# Substitutions in a minibinder against a Jiangella DUF3168 protein

The starting design was a 71-residue minibinder that paired one of its strands with a strand of its target, a DUF3168 domain-containing protein from Jiangella. All structures and binding effects described here were computed, not measured.

Target: MTSVQAAFADVIDAALDDSYVVQPYPWAPDGPETGKTYVSIYRTVVTPAPNRQGARLHDLSIAVLSSISDPARADEALSDALDDVLDVLDNDPQLRGLVWSEARRTVVANYPAYEITTQVATTNNPEGS

Starting design: SVPVKFFILKVPAIDDDLDEYVFRFAKERGFTVVFAMYYDDKDGNFWYVLYAKDKDGKPVTVQILIVEVNQ

Predicted structure:
């Protein structure tokens, strides 16, 4: 429970209702359940934070996947799911430093999806946390 | 849901020692910090958000507004 993405996954999961499945790693279900939306959050790039010794910048990707097979219903459900996730990112006080920059429509493991690009700056106790 | 606590921390300068002030402030109040985010909001205010545990080991999020004060 010490990774950045695991902590954010817990917060996002708690903010979304039980129709969402949230995992802190790249993931897509083999056989998605009808009525479920799948959210994965994972780190893609980590760099030293500029101008701040001991701090790191984490690029996190958040993938939102639809399980619905009907194309029109899938697109509508995916748009609603994206809005739900972005509302959490915009409004949850526990995520205020996690800043999203774009949501791009894509395909993940043959599912229609959005991929949200985020970044967060973190620091730890300098005395060896 | 995880409780959110809010504090204002007055510092003489926003400089390289800020992490030390913040983590000492948290320790004095019984919080064990797992990691911290920091960011500037749209109004130019500087914040820390600590993912921590309270003195009972229960999860808590601690929001700290950093205020630079004149001496």
């Amino acid at each position: 429970m010490t990774s950045v993405q695991a902590a954010f996954a817990d917060v996002i999961d708690a903010a979304l209702d039980d129709s969402y499945v949230v995992q802190p790693y790249p993931w897509a279900p083999d056989g998605p359940e009808t009525g479920k939306t799948y959210v994965s959050i994972y780190r893609t790039v980590v760099t030293p934070a500029p101008n701040r010794q001991g701090a790191r910048l984490h690029d996190l990707s958040i993938a939102v996947l639809s399980s619905i097979s009907d194309p029109a219903r899938a697109d509508e459900a995916l748009s609603d799911a994206l809005d739900d996730v972005l509302d959490v990112l915009d409004n949850d006080p526990q995520l205020r430093g996690l800043v999203w920059s774009e949501a791009r429509r894509t395909v993940v493991a043959n599912y229609p999806a959005y991929e949200i690009t985020t970044q967060v700056a973190t620091t730890n106790n300098p005395e060896g946390s | 849901s995880v409780p959110v606590k809010f504090f204002i921390l007055k510092v003489p300068a926003i400089d390289d020692d800020l992490d030390e002030y913040v983590f000492r402030f948290a320790k004095e109040r019984g919080f064990t910090v797992v990691f911290a985010m920091y960011y500037d909001d749209k109004d130019g205010n500087f914040w820390y958000v600590l993912y921590a545990k309270d003195k009972d080991g229960k999860p808590v999020t601690v929001q700290i507004l950093i205020v630079e004060v004149n001496q």

On binder strand 2, A36 and Y38 formed backbone hydrogen bonds with target T123 and A121, while F35 and M37 lay against F8 of a target helix. From binder helix 1, D19 formed a salt bridge with target R52, and F23 rested along target loop T123–P126. Binder Y51 and T61 reached target Q94 in another loop.

## 1. F23L

F23L, in helix 1, gave a predicted loss. The phenylalanine had covered target T123–P126, and the mutant could not be placed reliably. Leucine may have offered this loop too little surface.

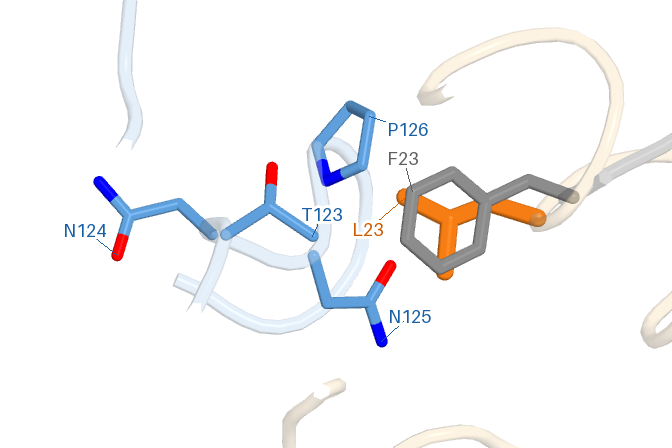
F23L with target T123–P126, showing the old side chain in gray, the new one in orange and target residues in blue. These views use one predicted model apiece and draw its polar contacts as dashes; the text follows the consensus of the predictions, so the two can differ.

## 2. V49N

The strand 3 substitution V49N produced a large predicted gain and became the current lead. Valine had only grazed target P93 and Q94, whereas asparagine hydrogen-bonded to the backbone of P93, Q94 and R96. Its small amide probably satisfied polar groups that valine could not. Binder Q63 also gained a hydrogen bond to target R96, while binder M37 lost contact with target G97.

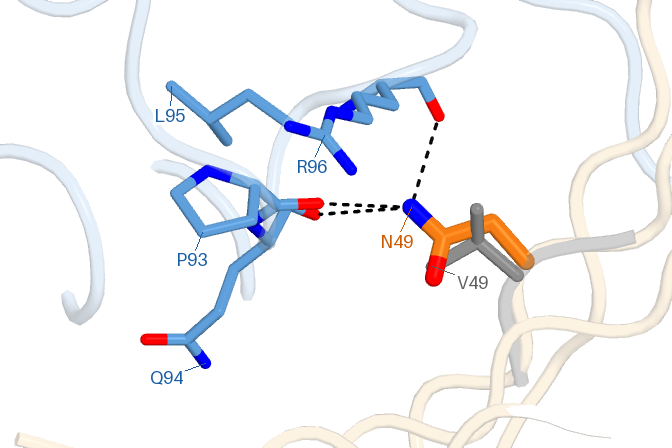
V49N beside target P93, Q94, L95 and R96.

## 3. F35Y and Y51F

Together, F35Y in strand 2 and Y51F in strand 3 underperformed the current lead in silico. On the target helix, position 35 kept V4 but lost A7 and F8, while position 51 added F8 and V11 to its A7 contact. Binder N49 lost its bond to target P93. Either substitution could have been responsible.

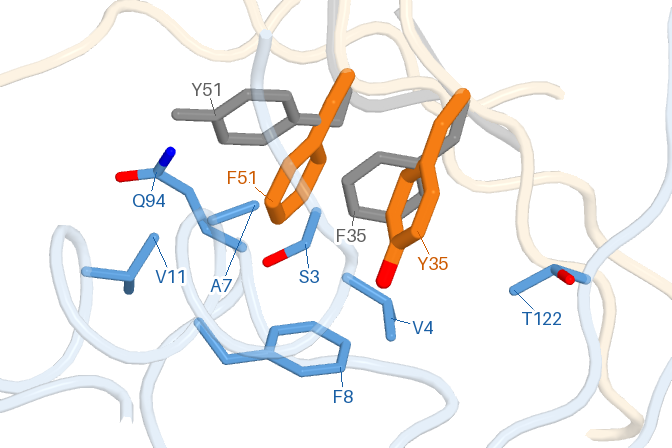
F35Y and Y51F with target V4, A7, F8 and V11.

## 4. N49Y

A large predicted loss followed N49Y in strand 3. The amide that had bonded to the backbone of target P93, Q94 and R96 was gone, and no dependable binding geometry emerged. Tyrosine was probably too bulky to take its place.

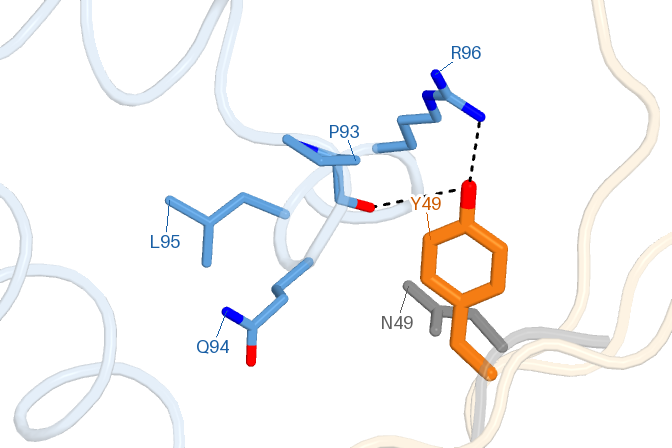
N49Y next to target P93–R96.

## 5. M37F and Y38F

The strand 2 mutant carrying M37F and Y38F underperformed greatly in silico. M37 had contacted target F8 and V120, and Y38 had lain against target R52, A55 and A121–T123. The mutant's placement was uncertain, so the contacts could not show whether added bulk or the missing hydroxyl mattered more.

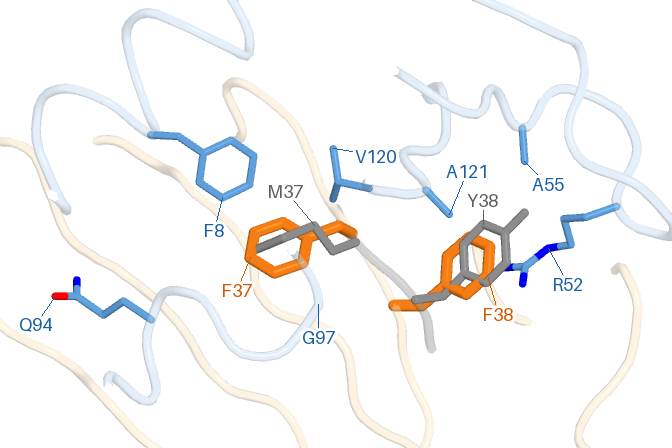
M37F and Y38F among target F8, R52, A55, V120 and A121.

## 6. D19E and F46Y

Combining D19E in helix 1 with F46Y in strand 3 brought a large predicted loss. E19 kept the hydrogen bond to target T123 but lost the salt bridge to R52 and contact with P126. Y46 hydrogen-bonded to target R52, which F46 had scarcely reached. That neutral bond may have been a poor replacement for the charge pair, although neither substitution was tested alone.

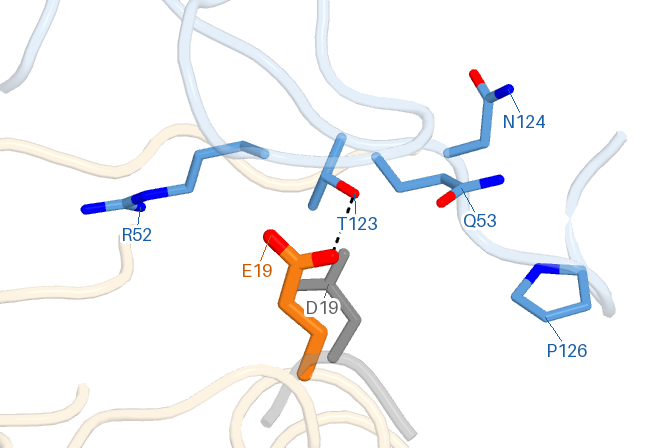
D19E with target R52, T123 and P126.

## 7. V2Y

V2Y, in a binder loop, underperformed in silico. Valine had touched target Q94; tyrosine kept that contact, reached target V11 and added a backbone hydrogen bond with Q94. Binder M37 regained target G97, while binder D19 lost target P126. These changes did not clearly explain the result.

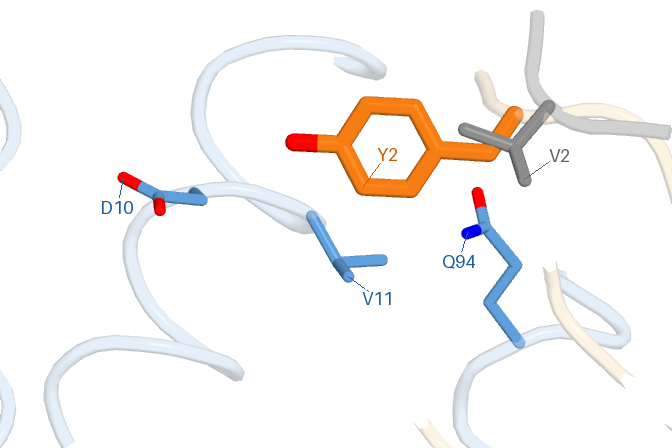
V2Y near target D10, V11 and Q94.

## 8. V4I and A36T

With V4I in binder strand 1 and A36T in strand 2, the predicted loss was large. Binder V4 had touched target P93, and A36 had paired with the backbone of target T123. No reliable complex was obtained. A branched side chain might have crowded the strand pairing, but its effect was not separated from that of V4I.

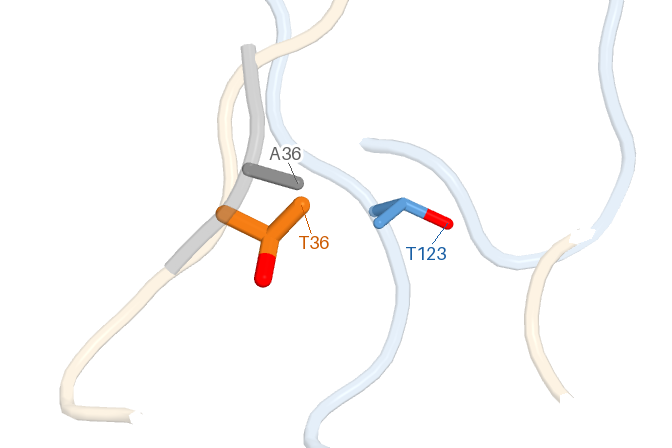
A36T beside target T123.

## 9. E20R and Y51L

The mutant with E20R in helix 1 and Y51L in strand 3 outperformed the current lead in silico and replaced it. E20 had sat near the like-charged target E127; arginine formed a salt bridge with it and touched target P126. Position 51 shifted from target A7 to Q94, while binder F23 and F35 lost target P126 and A7, respectively. Turning repulsion into attraction plausibly helped, though Y51L may also have contributed.

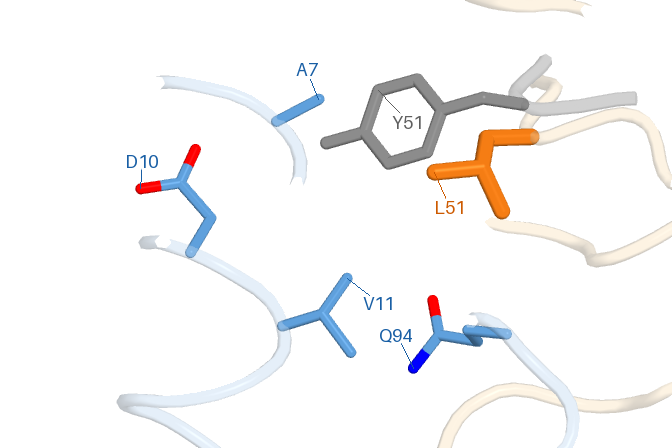
Y51L with target A7, D10, V11 and Q94.

## 10. M37N and N49W

M37N in strand 2, paired with N49W in strand 3, gave a large predicted loss. The mutant had no trustworthy placement. It gave up both the methionine against target F8 and V120 and the amide bonded to the backbone of target P93, Q94 and R96. Polarity at a hydrophobic site and bulk against a loop were both plausible causes.

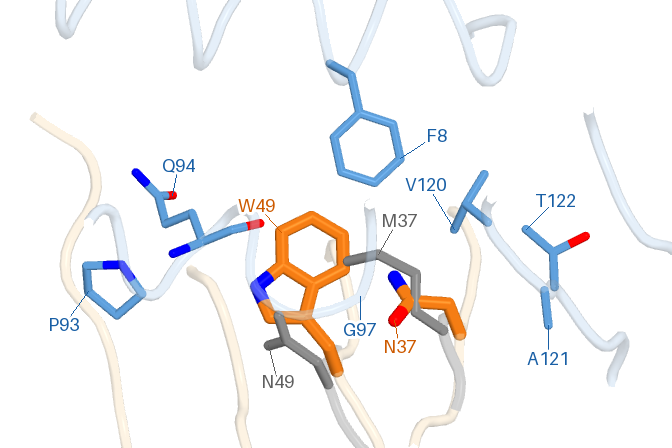
M37N and N49W among target F8, P93, Q94 and V120.

## 11. F35L

A predicted gain came from F35L in strand 2, which was carried forward. Leucine retained contact with target F8 and T122 and gave up target V4. A smaller hydrophobic side chain may have fitted more easily between the target's helix and strand, though the contacts alone did not account for the gain.

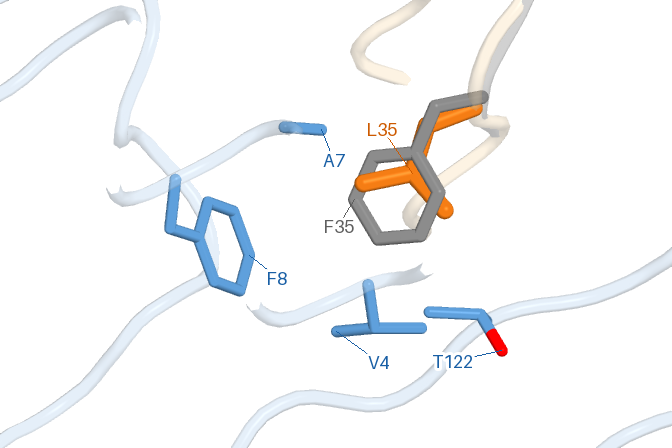
F35L with target V4, A7, F8 and T122.

## 12. V4L and D19V

V4L in binder strand 1 and D19V in helix 1 jointly underperformed in silico. L4 left target P93 and only brushed R96. V19 still touched target T123 and P126 but could form neither the R52 salt bridge nor the T123 hydrogen bond, and binder Y48 also lost its bond to R52. The missing polar interactions were a likely, though not isolated, cause.

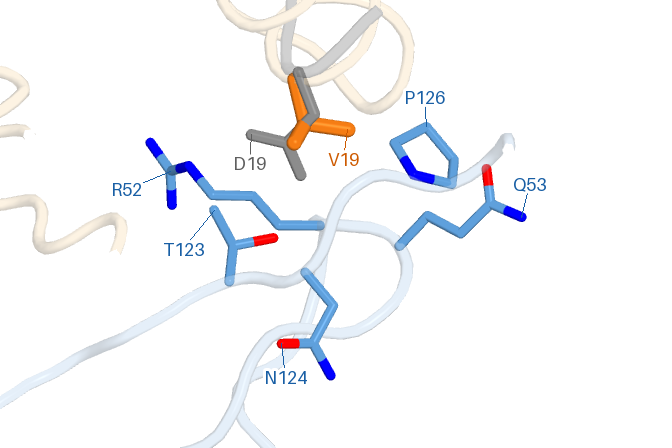
D19V near target R52, T123 and P126.

## 13. F6I

Predicted binding was essentially unchanged by F6I in strand 1, and the current lead was retained. Phenylalanine had only skimmed target R96, and isoleucine made no persistent contact, suggesting a peripheral position.

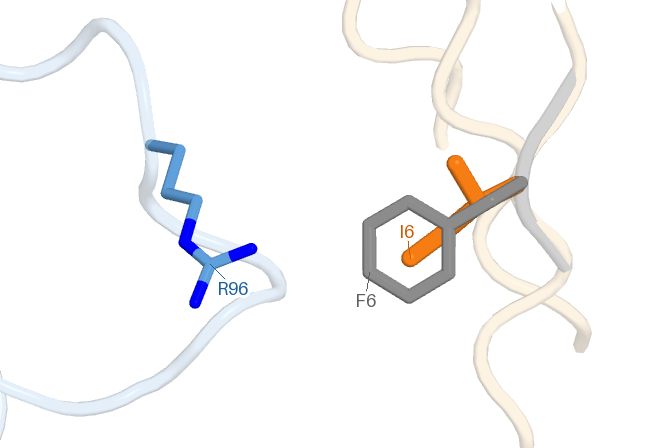
F6I beside target R96.

## 14. A36K

The strand 2 mutant A36K underperformed by a wide margin in silico. Lysine kept alanine's backbone pairing with target T123 and added hydrogen bonds to T123, N125 and the N124 backbone. Other contacts formed too, but binder D19 lost its salt bridge to target R52, and binder R20 its packing against target E127. Accommodating the long, positive side chain may have cost more than the new bonds returned.

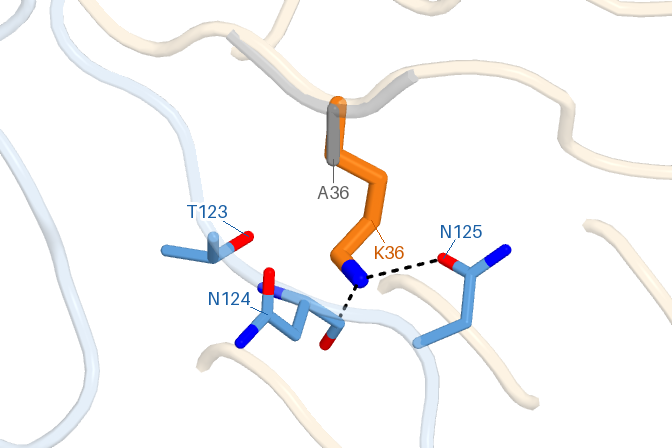
A36K with target T123, N124 and N125.

## 15. F23T

F23T in helix 1 led to a large predicted loss. The ring had rested on target N124 and N125, whereas threonine hardly reached N125. Binder D19 lost its hydrogen bond to target T123 and contact with P126, and binder R20 no longer packed against target E127. The ring may therefore have helped seat its helix on this loop.

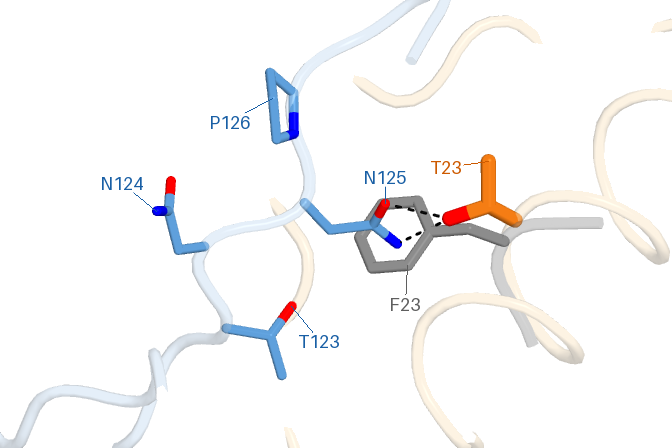
F23T alongside target T123–P126.

## 16. F23S

For F23S, the predicted loss was also large. Serine exchanged the ring's packing on target N124 and N125 for glancing contacts with N125–E127. Binder D19 and R20 again lost packing against target P126 and E127, respectively. A small polar group apparently could not replace the broad aromatic face.

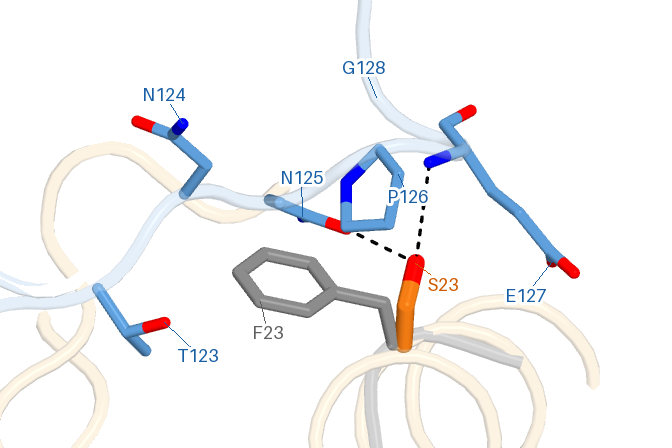
F23S alongside target T123–G128.

## 17. F23I and Y48M

F23I in helix 1 and Y48M in strand 3 together underperformed heavily in silico. Isoleucine left target N124 and N125 and only grazed S129. Methionine touched target T123 but lacked tyrosine's hydrogen bond to R52. Binder D19 lost its polar bonds to both R52 and T123, a disruption that either substitution could have caused.

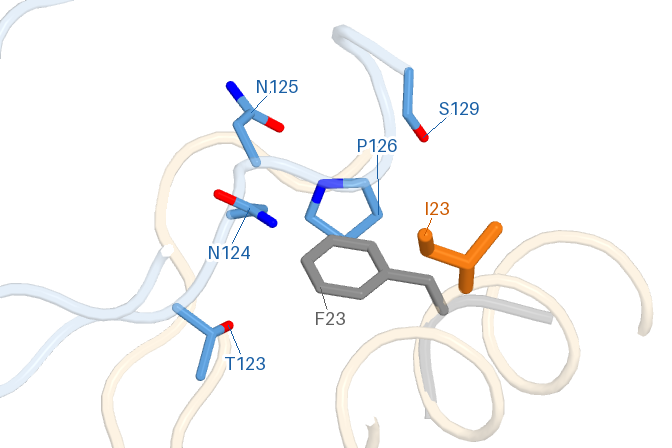
F23I with target T123–P126 and S129.

## The final design and what the target favors

The best design was the mutant from section 11, carrying E20R, F35L, V49N and Y51L. It far outperformed the starting design in silico, and its interface was modelled with confidence.

Final design: SVPVKFFILKVPAIDDDLDRYVFRFAKERGFTVVLAMYYDDKDGNFWYNLLAKDKDGKPVTVQILIVEVNQ

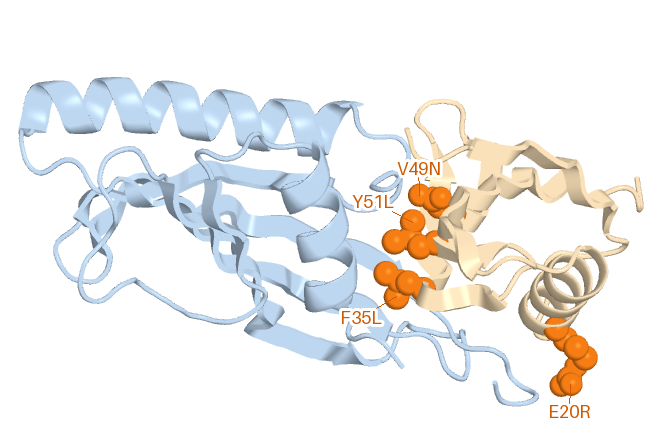
The final complex, with the target in pale blue, the binder in pale orange and side chains that differ from the start as orange spheres.

The predictions favor a binder strand that pairs with target A121 and T123 through Y38 and a small A36, flanked by hydrophobic L35 and M37 against target F8. At binder position 49, they favor asparagine, whose compact amide bonds to the backbone of target loop P93–R96. On the binder helix, they favor aromatic F23 against target N124 and N125, together with complementary charges: D19 facing target R52, which binder Y48 also engages, and R20 facing target E127. Support for the side chains at 19, 20, 37, 38, 48 and 51 came only from paired substitutions.

The predictions disfavor large rings at binder position 49, smaller non-aromatic residues at 23 and lysine at 36. They also argue against adding hydrogen bonds at the expense of the salt bridge to target R52.